Engineer: The target is an outer membrane efflux protein from Bacteroides pyogenes: MKAAKAQALDIDLQKENATLQAEAELMRLYREAETLYRSMQEYQNTFESGRNLNLLKQAVTGGQINMIEYFVEVSVIYQSRQNLLQLENQYQKAMARIYKGRL

The starting minibinder is: PSEEEVIRYLDRLISNAESSGDPGSDEIIEVIKEIKEAMKSPDKKKKFKKIYKKLIKLLDKYKKNPSSFLALLALKQIVRWLIAAAS

Computed backbone of the complex, before any changes:
Amino acid sequence: MKAAKAQALDIDLQKENATLQAEAELMRLYREAETLYRSMQEYQNTFESGRNLNLLKQAVTGGQINMIEYFVEVSVIYQSRQNLLQLENQYQKAMARIYKGRL
Amino acid sequence: PSEEEVIRYLDRLISNAESSGDPGSDEIIEVIKEIKEAMKSPDKKKKFKKIYKKLIKLLDKYKKNPSSFLALLALKQIVRWLIAAAS
Repeated sequence: MKAAKAQALDIDLQKENATLQAEAELMRLYREAETLYRSMQEYQNTFESGRNLNLLKQAVTGGQINMIEYFVEVSVIYQSRQNLLQLENQYQKAMARIYKGRL
Repeated sequence: PSEEEVIRYLDRLISNAESSGDPGSDEIIEVIKEIKEAMKSPDKKKKFKKIYKKLIKLLDKYKKNPSSFLALLALKQIVRWLIAAAS
């Protein structure tokens, strides 16, 4: 009787601990998704307002930057768009895990 | 690319980093100072390769911060050219 009751209590504590761990994991995924989304928005704002090919072409044509700066900045835009695609993929994976965990 | 053009671009990147205050600005400024010092060194190619490896680590560290990431990419491209010119 006492051994079976102690085992039952231990099982209940293990279930509660597993629930707390699952909730902590979902919280971590939500924080990760929020960070990724914010980062993606910052990249989009950078491309639309500050670092875009049209503004760079105007700057080199107007003499504000030289050809070396222009080529570097164009390369930076292309390479950073690859990074943005990877961040978008990571975001979708995080959201899929959150969705799956809530089903 | 000429040494003068590279230095001018590096100075612009320093000015941007100083005015922004974004995460990684201090490390970006430090790397730029390392690049400028290496340009004056007899061991420049070896020093540029060391700086290049540091830039790869910093790019991974700041990949979620576009301001810092874009600046580090520009430094990476500059260092690639400096390595090629030193060859």

Analyst: Every structure and effect here comes from computer prediction, not measurement.

Engineer: Binder Lys64, in a loop, hydrogen-bonds through its backbone to target Ser39. What does K64L do?

Analyst: Computed binding goes up, and this mutant becomes the template. Leucine keeps the bond and settles against target Ser39 and Leu87, probably adding nonpolar contact that suits lysine less.

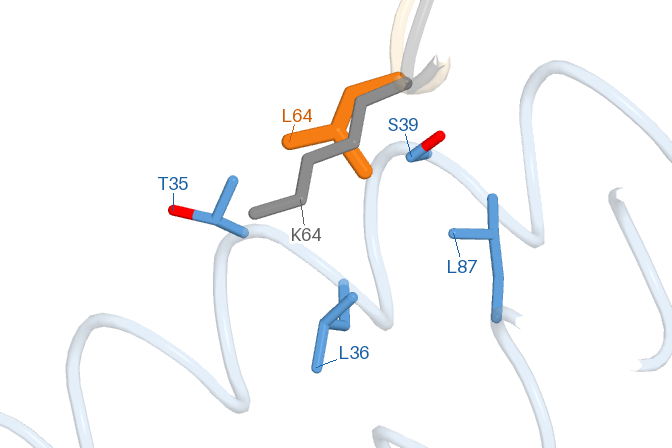
K64L near target Ser39 and Leu87, with the old side chain gray, the new one orange and target residues blue. The close-ups each come from a single predicted structure, whose polar contacts are dashed; the text follows the consensus of the predictions, so the two can differ.

Engineer: And N16R, where the binder's first helix makes no steady contact?

Analyst: Predicted binding is unchanged, so the template stays. Arginine forms a salt bridge with target Glu73 but sits near target Arg51, so attraction and repulsion may cancel.

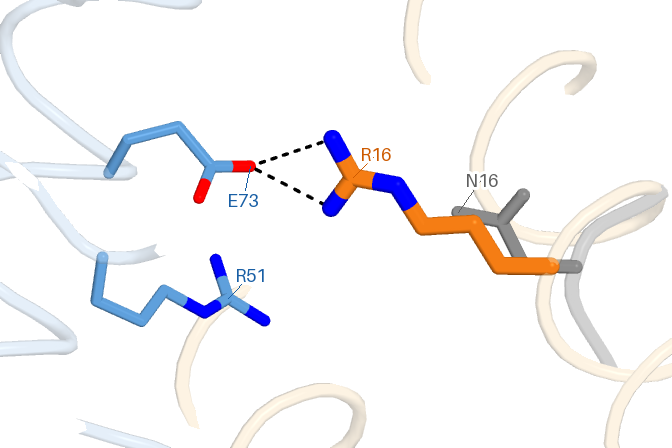
N16R with target Arg51 and Glu73.

Engineer: Binder Phe69, on helix 4, rests against target Tyr43, Ser80 and Asn83. What about F69Y?

Analyst: It ranks about the same and is set aside. Tyrosine touches the same residues, and its hydroxyl apparently adds little.

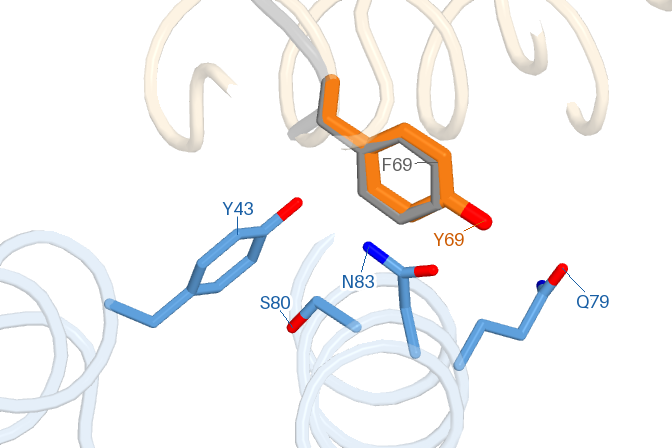
F69Y with target Tyr43, Ser80 and Asn83.

Engineer: Next come K63R, L64N, F69L and L70M together. The binder's Lys63 backbone bonds to target Tyr43 and Asn83, while Leu70 meets target Arg51, Val76 and Ser80. Leu64 and Phe69 sit as described.

Analyst: The mutant badly underperforms in silico and is dropped. It has no reliable placement on the target, and no single replacement can be blamed.

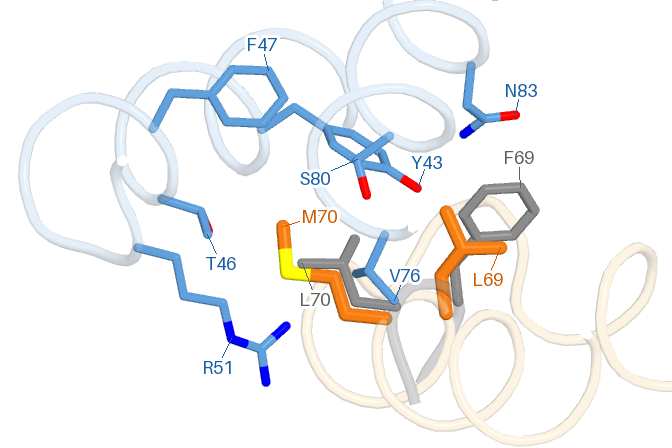
L70M and F69L with target Tyr43, Arg51, Val76, Ser80 and Asn83.

Engineer: What about K63F alone, at the loop residue bonded to target Tyr43 and Asn83?

Analyst: Computed binding goes down sharply, so we keep lysine. The docking becomes uncertain; perhaps a bulky ring cannot fit while the backbone makes those bonds.

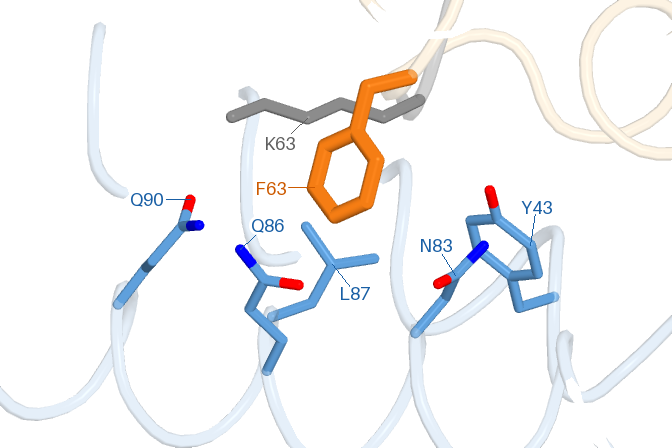
K63F with target Tyr43, Asn83, Leu87 and Gln90.

Engineer: Binder Pro66, on helix 4, lies against target Glu42 and Tyr43. How does P66Q fare?

Analyst: It ranks far worse, and proline stays. Glutamine adds hydrogen bonds to target Thr46 and the Glu42 backbone, but binder Leu64 loses its packing against target Ser39, and binder Leu70 against target Ser80. Proline's rigidity may hold this segment in position.

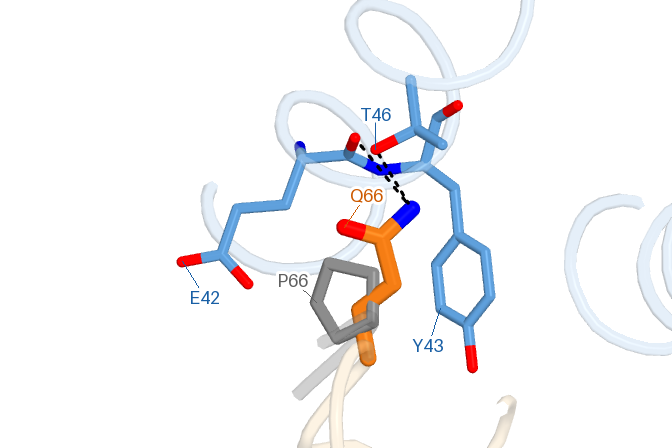
P66Q with target Glu42, Tyr43 and Thr46.

Engineer: Binder Glu5 only grazes target Asn66 and Ile68. What does E5D change?

Analyst: Predicted binding holds steady, as does the template. Aspartate leans on target Asn66, but this peripheral contact seems unimportant.

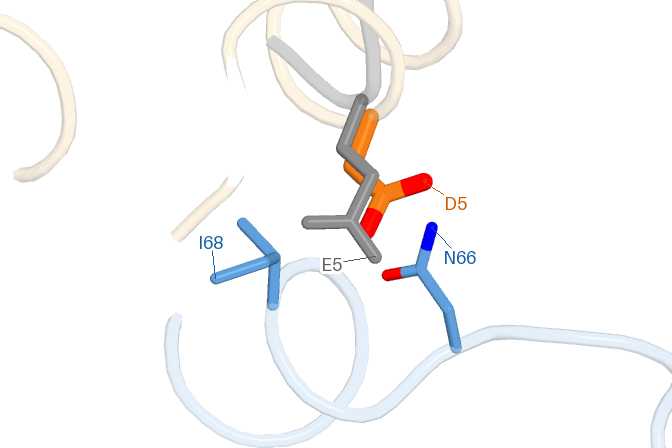
E5D with target Asn66 and Ile68.

Engineer: Now take E5S, R12M, L64I and L73R. Besides binder Glu5 and Leu64, these replace Arg12, salt-bridged to target Glu69, and Leu73, against target Val76, Gln79 and Ser80.

Analyst: The set is predicted to diminish binding greatly and is discarded. No dependable complex emerges. Losing the salt bridge or putting a charge beside target Val76 could contribute, but neither is isolated.

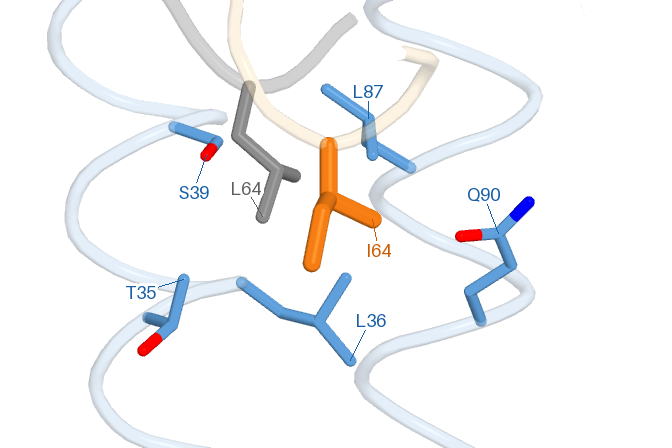
L64I with target Leu36, Ser39 and Leu87.

Engineer: What about N16R, D43K, F69Y and L70M? Binder Asn16 and loop residue Asp43 lack steady contacts. Phe69 meets target Tyr43, Ser80 and Asn83, and Leu70 meets target Arg51, Val76 and Ser80.

Analyst: This mutant outperforms the template in silico and replaces it, carrying all four forward. Binder Met70 touches target Arg51, Val76 and now Ile77, plausibly helped by its flexibility. Binder Arg16 pairs with target Glu73, Tyr69 retains only target Asn83, and Lys43 stays clear. Binder Tyr9 also gains packing with target Glu73, and Arg12 bonds to the target's Gln64 backbone. N16R and F69Y are each neutral alone, but the gain cannot be assigned to any one replacement.

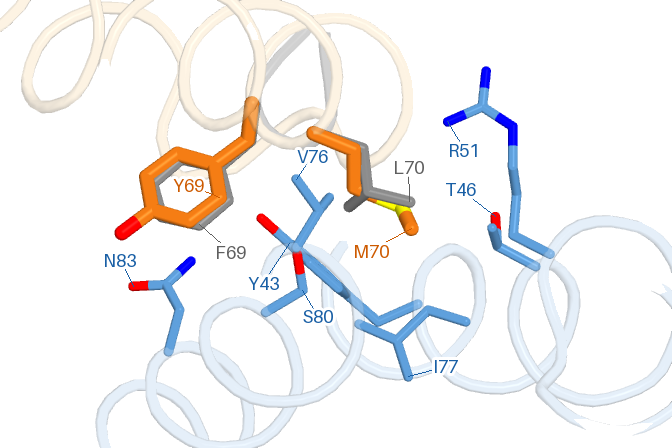
L70M and F69Y with target Arg51, Val76, Ile77 and Asn83.

Engineer: Then come K63L, P66E, M70Y and W81R. Binder Trp81 covers target Ile68 and Val72, while Lys63, Pro66 and Met70 engage the stretches around target Tyr43 and Val76.

Analyst: Predicted binding is greatly reduced, so none is kept. The binder's position is unresolved. Glutamate near target Glu42 and arginine on a nonpolar patch are both suspects, though neither is tested alone.

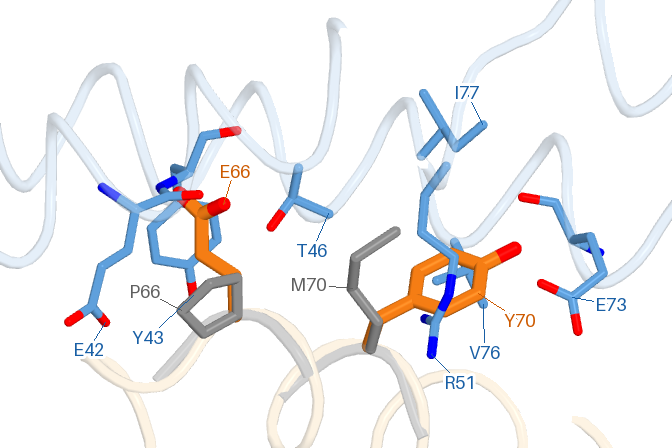
M70Y and P66E laid onto the template's pose, with target Glu42, Tyr43, Arg51 and Val76.

Engineer: Consider R8H, Y9F, M70Q and Q77M. Binder Arg8 brushes target Asn66 and Glu69, and Tyr9 lies against target Glu69, Val72 and Glu73, hydrogen-bonding to the last. Met70 meets target Arg51, Val76 and Ile77, and Gln77 meets target Val72.

Analyst: It ranks level with the template, which stays. Binder Phe9 loses target Glu73, but His8 bonds to target Glu69, and Gln70 to target Thr46, Arg51 and Ser80. Binder Met77 spreads over target Phe71, Val72 and Ser75. Gains and losses may balance.

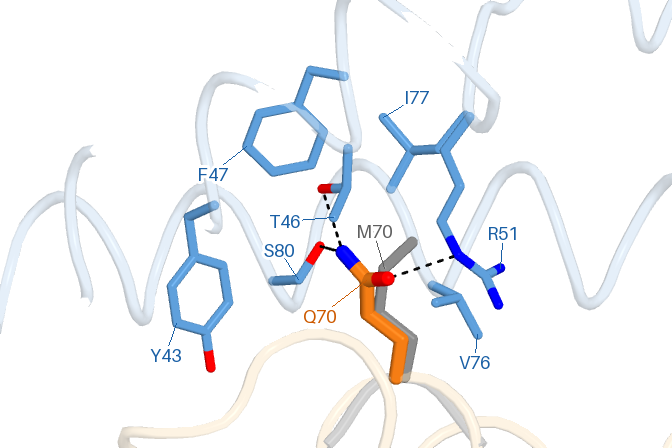
M70Q with target Thr46, Arg51, Val76 and Ser80.

Engineer: And E5D, R8H, R16K and Y69F? Binder Glu5 and Arg8 make glancing contacts, Arg16 pairs with target Glu73, and Tyr69 touches target Asn83.

Analyst: Computed binding hardly moves, and nothing carries forward. Binder Asp5 and His8 remain marginal, Lys16 loses the salt bridge, and Phe69 adds target Tyr43. That bridge seems dispensable, although other contacts could compensate.

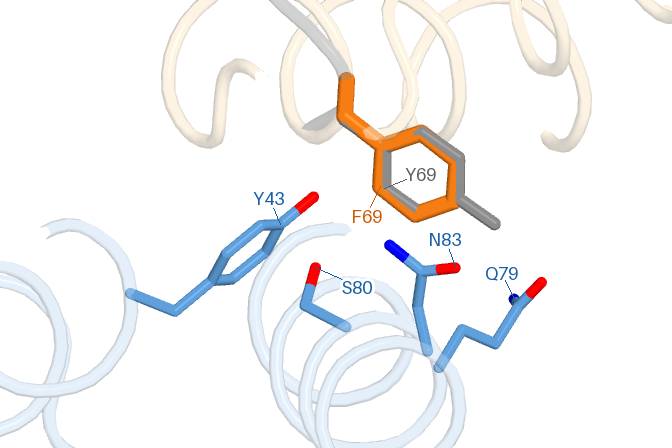
Y69F with target Tyr43, Ser80 and Asn83.

Engineer: What does E5Q do to the binder's light contact with target Asn66 and Ile68?

Analyst: Predicted binding is unchanged, so glutamate remains. Glutamine is just as marginal, suggesting the charge matters little here.

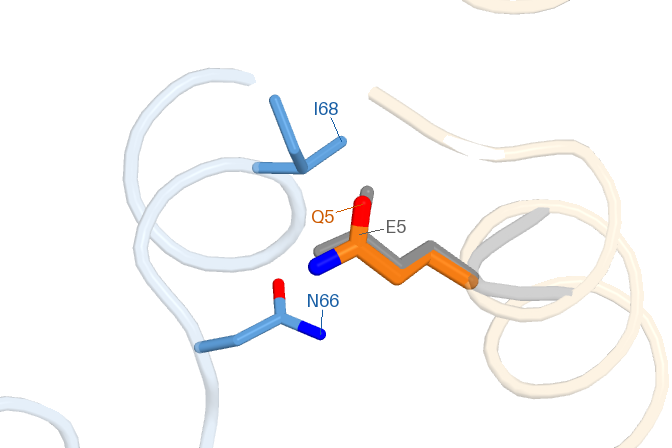
E5Q with target Asn66 and Ile68.

Engineer: Binder Lys63 still bonds to target Tyr43 and Asn83. How does K63A compare?

Analyst: It ties with the template and is not adopted. Alanine keeps both backbone bonds, so the lysine side chain seems optional, and phenylalanine's trouble is more likely its bulk.

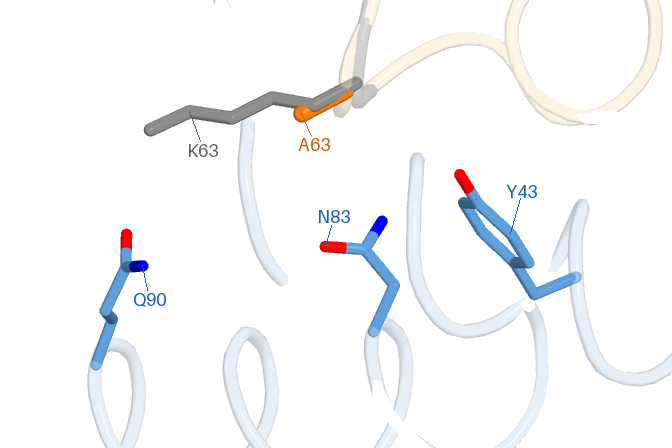
K63A with target Tyr43, Asn83 and Gln90.

Engineer: Binder Gln77 rests on target Val72. What happens with Q77K?

Analyst: It ranks far worse, and glutamine stays. No trustworthy arrangement is predicted. Since methionine is tolerated within a combined mutant, positive charge beside this nonpolar surface is a likelier problem than length.

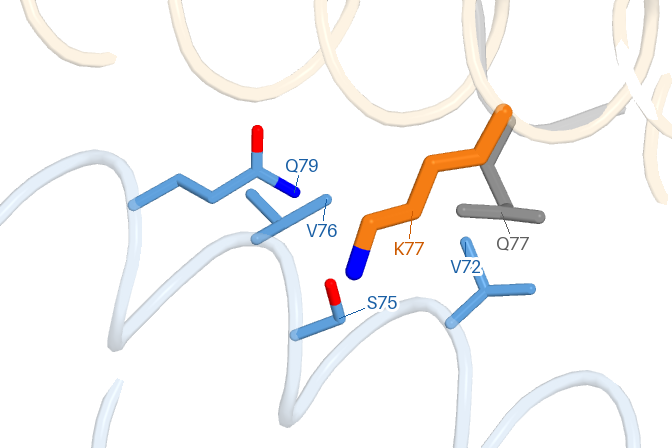
Q77K laid onto the template's pose, with target Val72, Ser75, Val76 and Gln79.

Engineer: How about E5Q, K63A, Y69F and L73Q? Binder Glu5 grazes the target, Lys63 bonds through its backbone, Tyr69 touches target Asn83, and Leu73 meets target Val76 and Gln79.

Analyst: It performs comparably in silico, leaving the template in place. Binder Gln5, Ala63 and Gln73 preserve their predecessors' contacts, and Phe69 adds target Ser80. A neutral polar side chain apparently can fit at binder position 73.

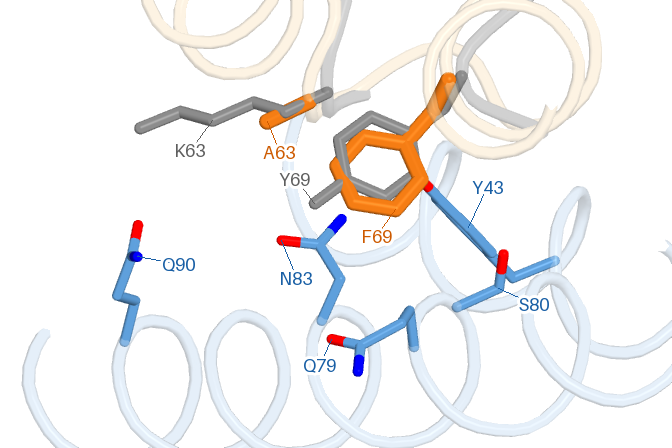
K63A and Y69F with target Tyr43, Ser80 and Asn83.

Engineer: Which design is best overall?

Analyst: The one carrying N16R, D43K, K64L, F69Y and L70M, which ranks far better than the start and has a confidently predicted interface: PSEEEVIRYLDRLISRAESSGDPGSDEIIEVIKEIKEAMKSPKKKKKFKKIYKKLIKLLDKYKLNPSSYMALLALKQIVRWLIAAAS

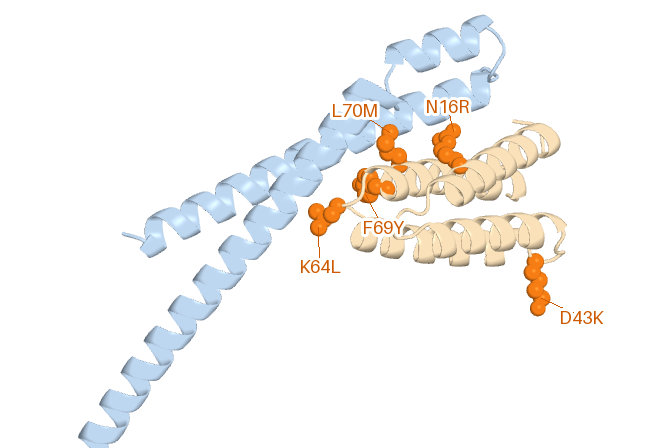
The final complex, with the target pale blue, the binder pale orange and side chains that differ from the start as orange spheres.

Engineer: What does this target want from a binder?

Analyst: The predictions favor leucine at binder position 64, against target Ser39 and Leu87, and proline at 66, against target Glu42 and Tyr43. Binder position 63 bonds through its backbone and accepts lysine or alanine, while 69 takes phenylalanine or tyrosine beside target Asn83.

Along target Val72 and Val76, they favor uncharged side chains: methionine at binder 70, leucine at 73 and glutamine at 77, with glutamine at 70 or 73 and methionine at 77 tolerated in combinations. Binder Trp81 covers target Ile68 and Val72, and binder Tyr9 and Arg12 engage target Glu73 and Glu69, though none is tested alone. Binder positions 5 and 16 look permissive.

Avoid phenylalanine at binder 63, lysine at 77, and trading Pro66 for glutamine, even though that adds hydrogen bonds.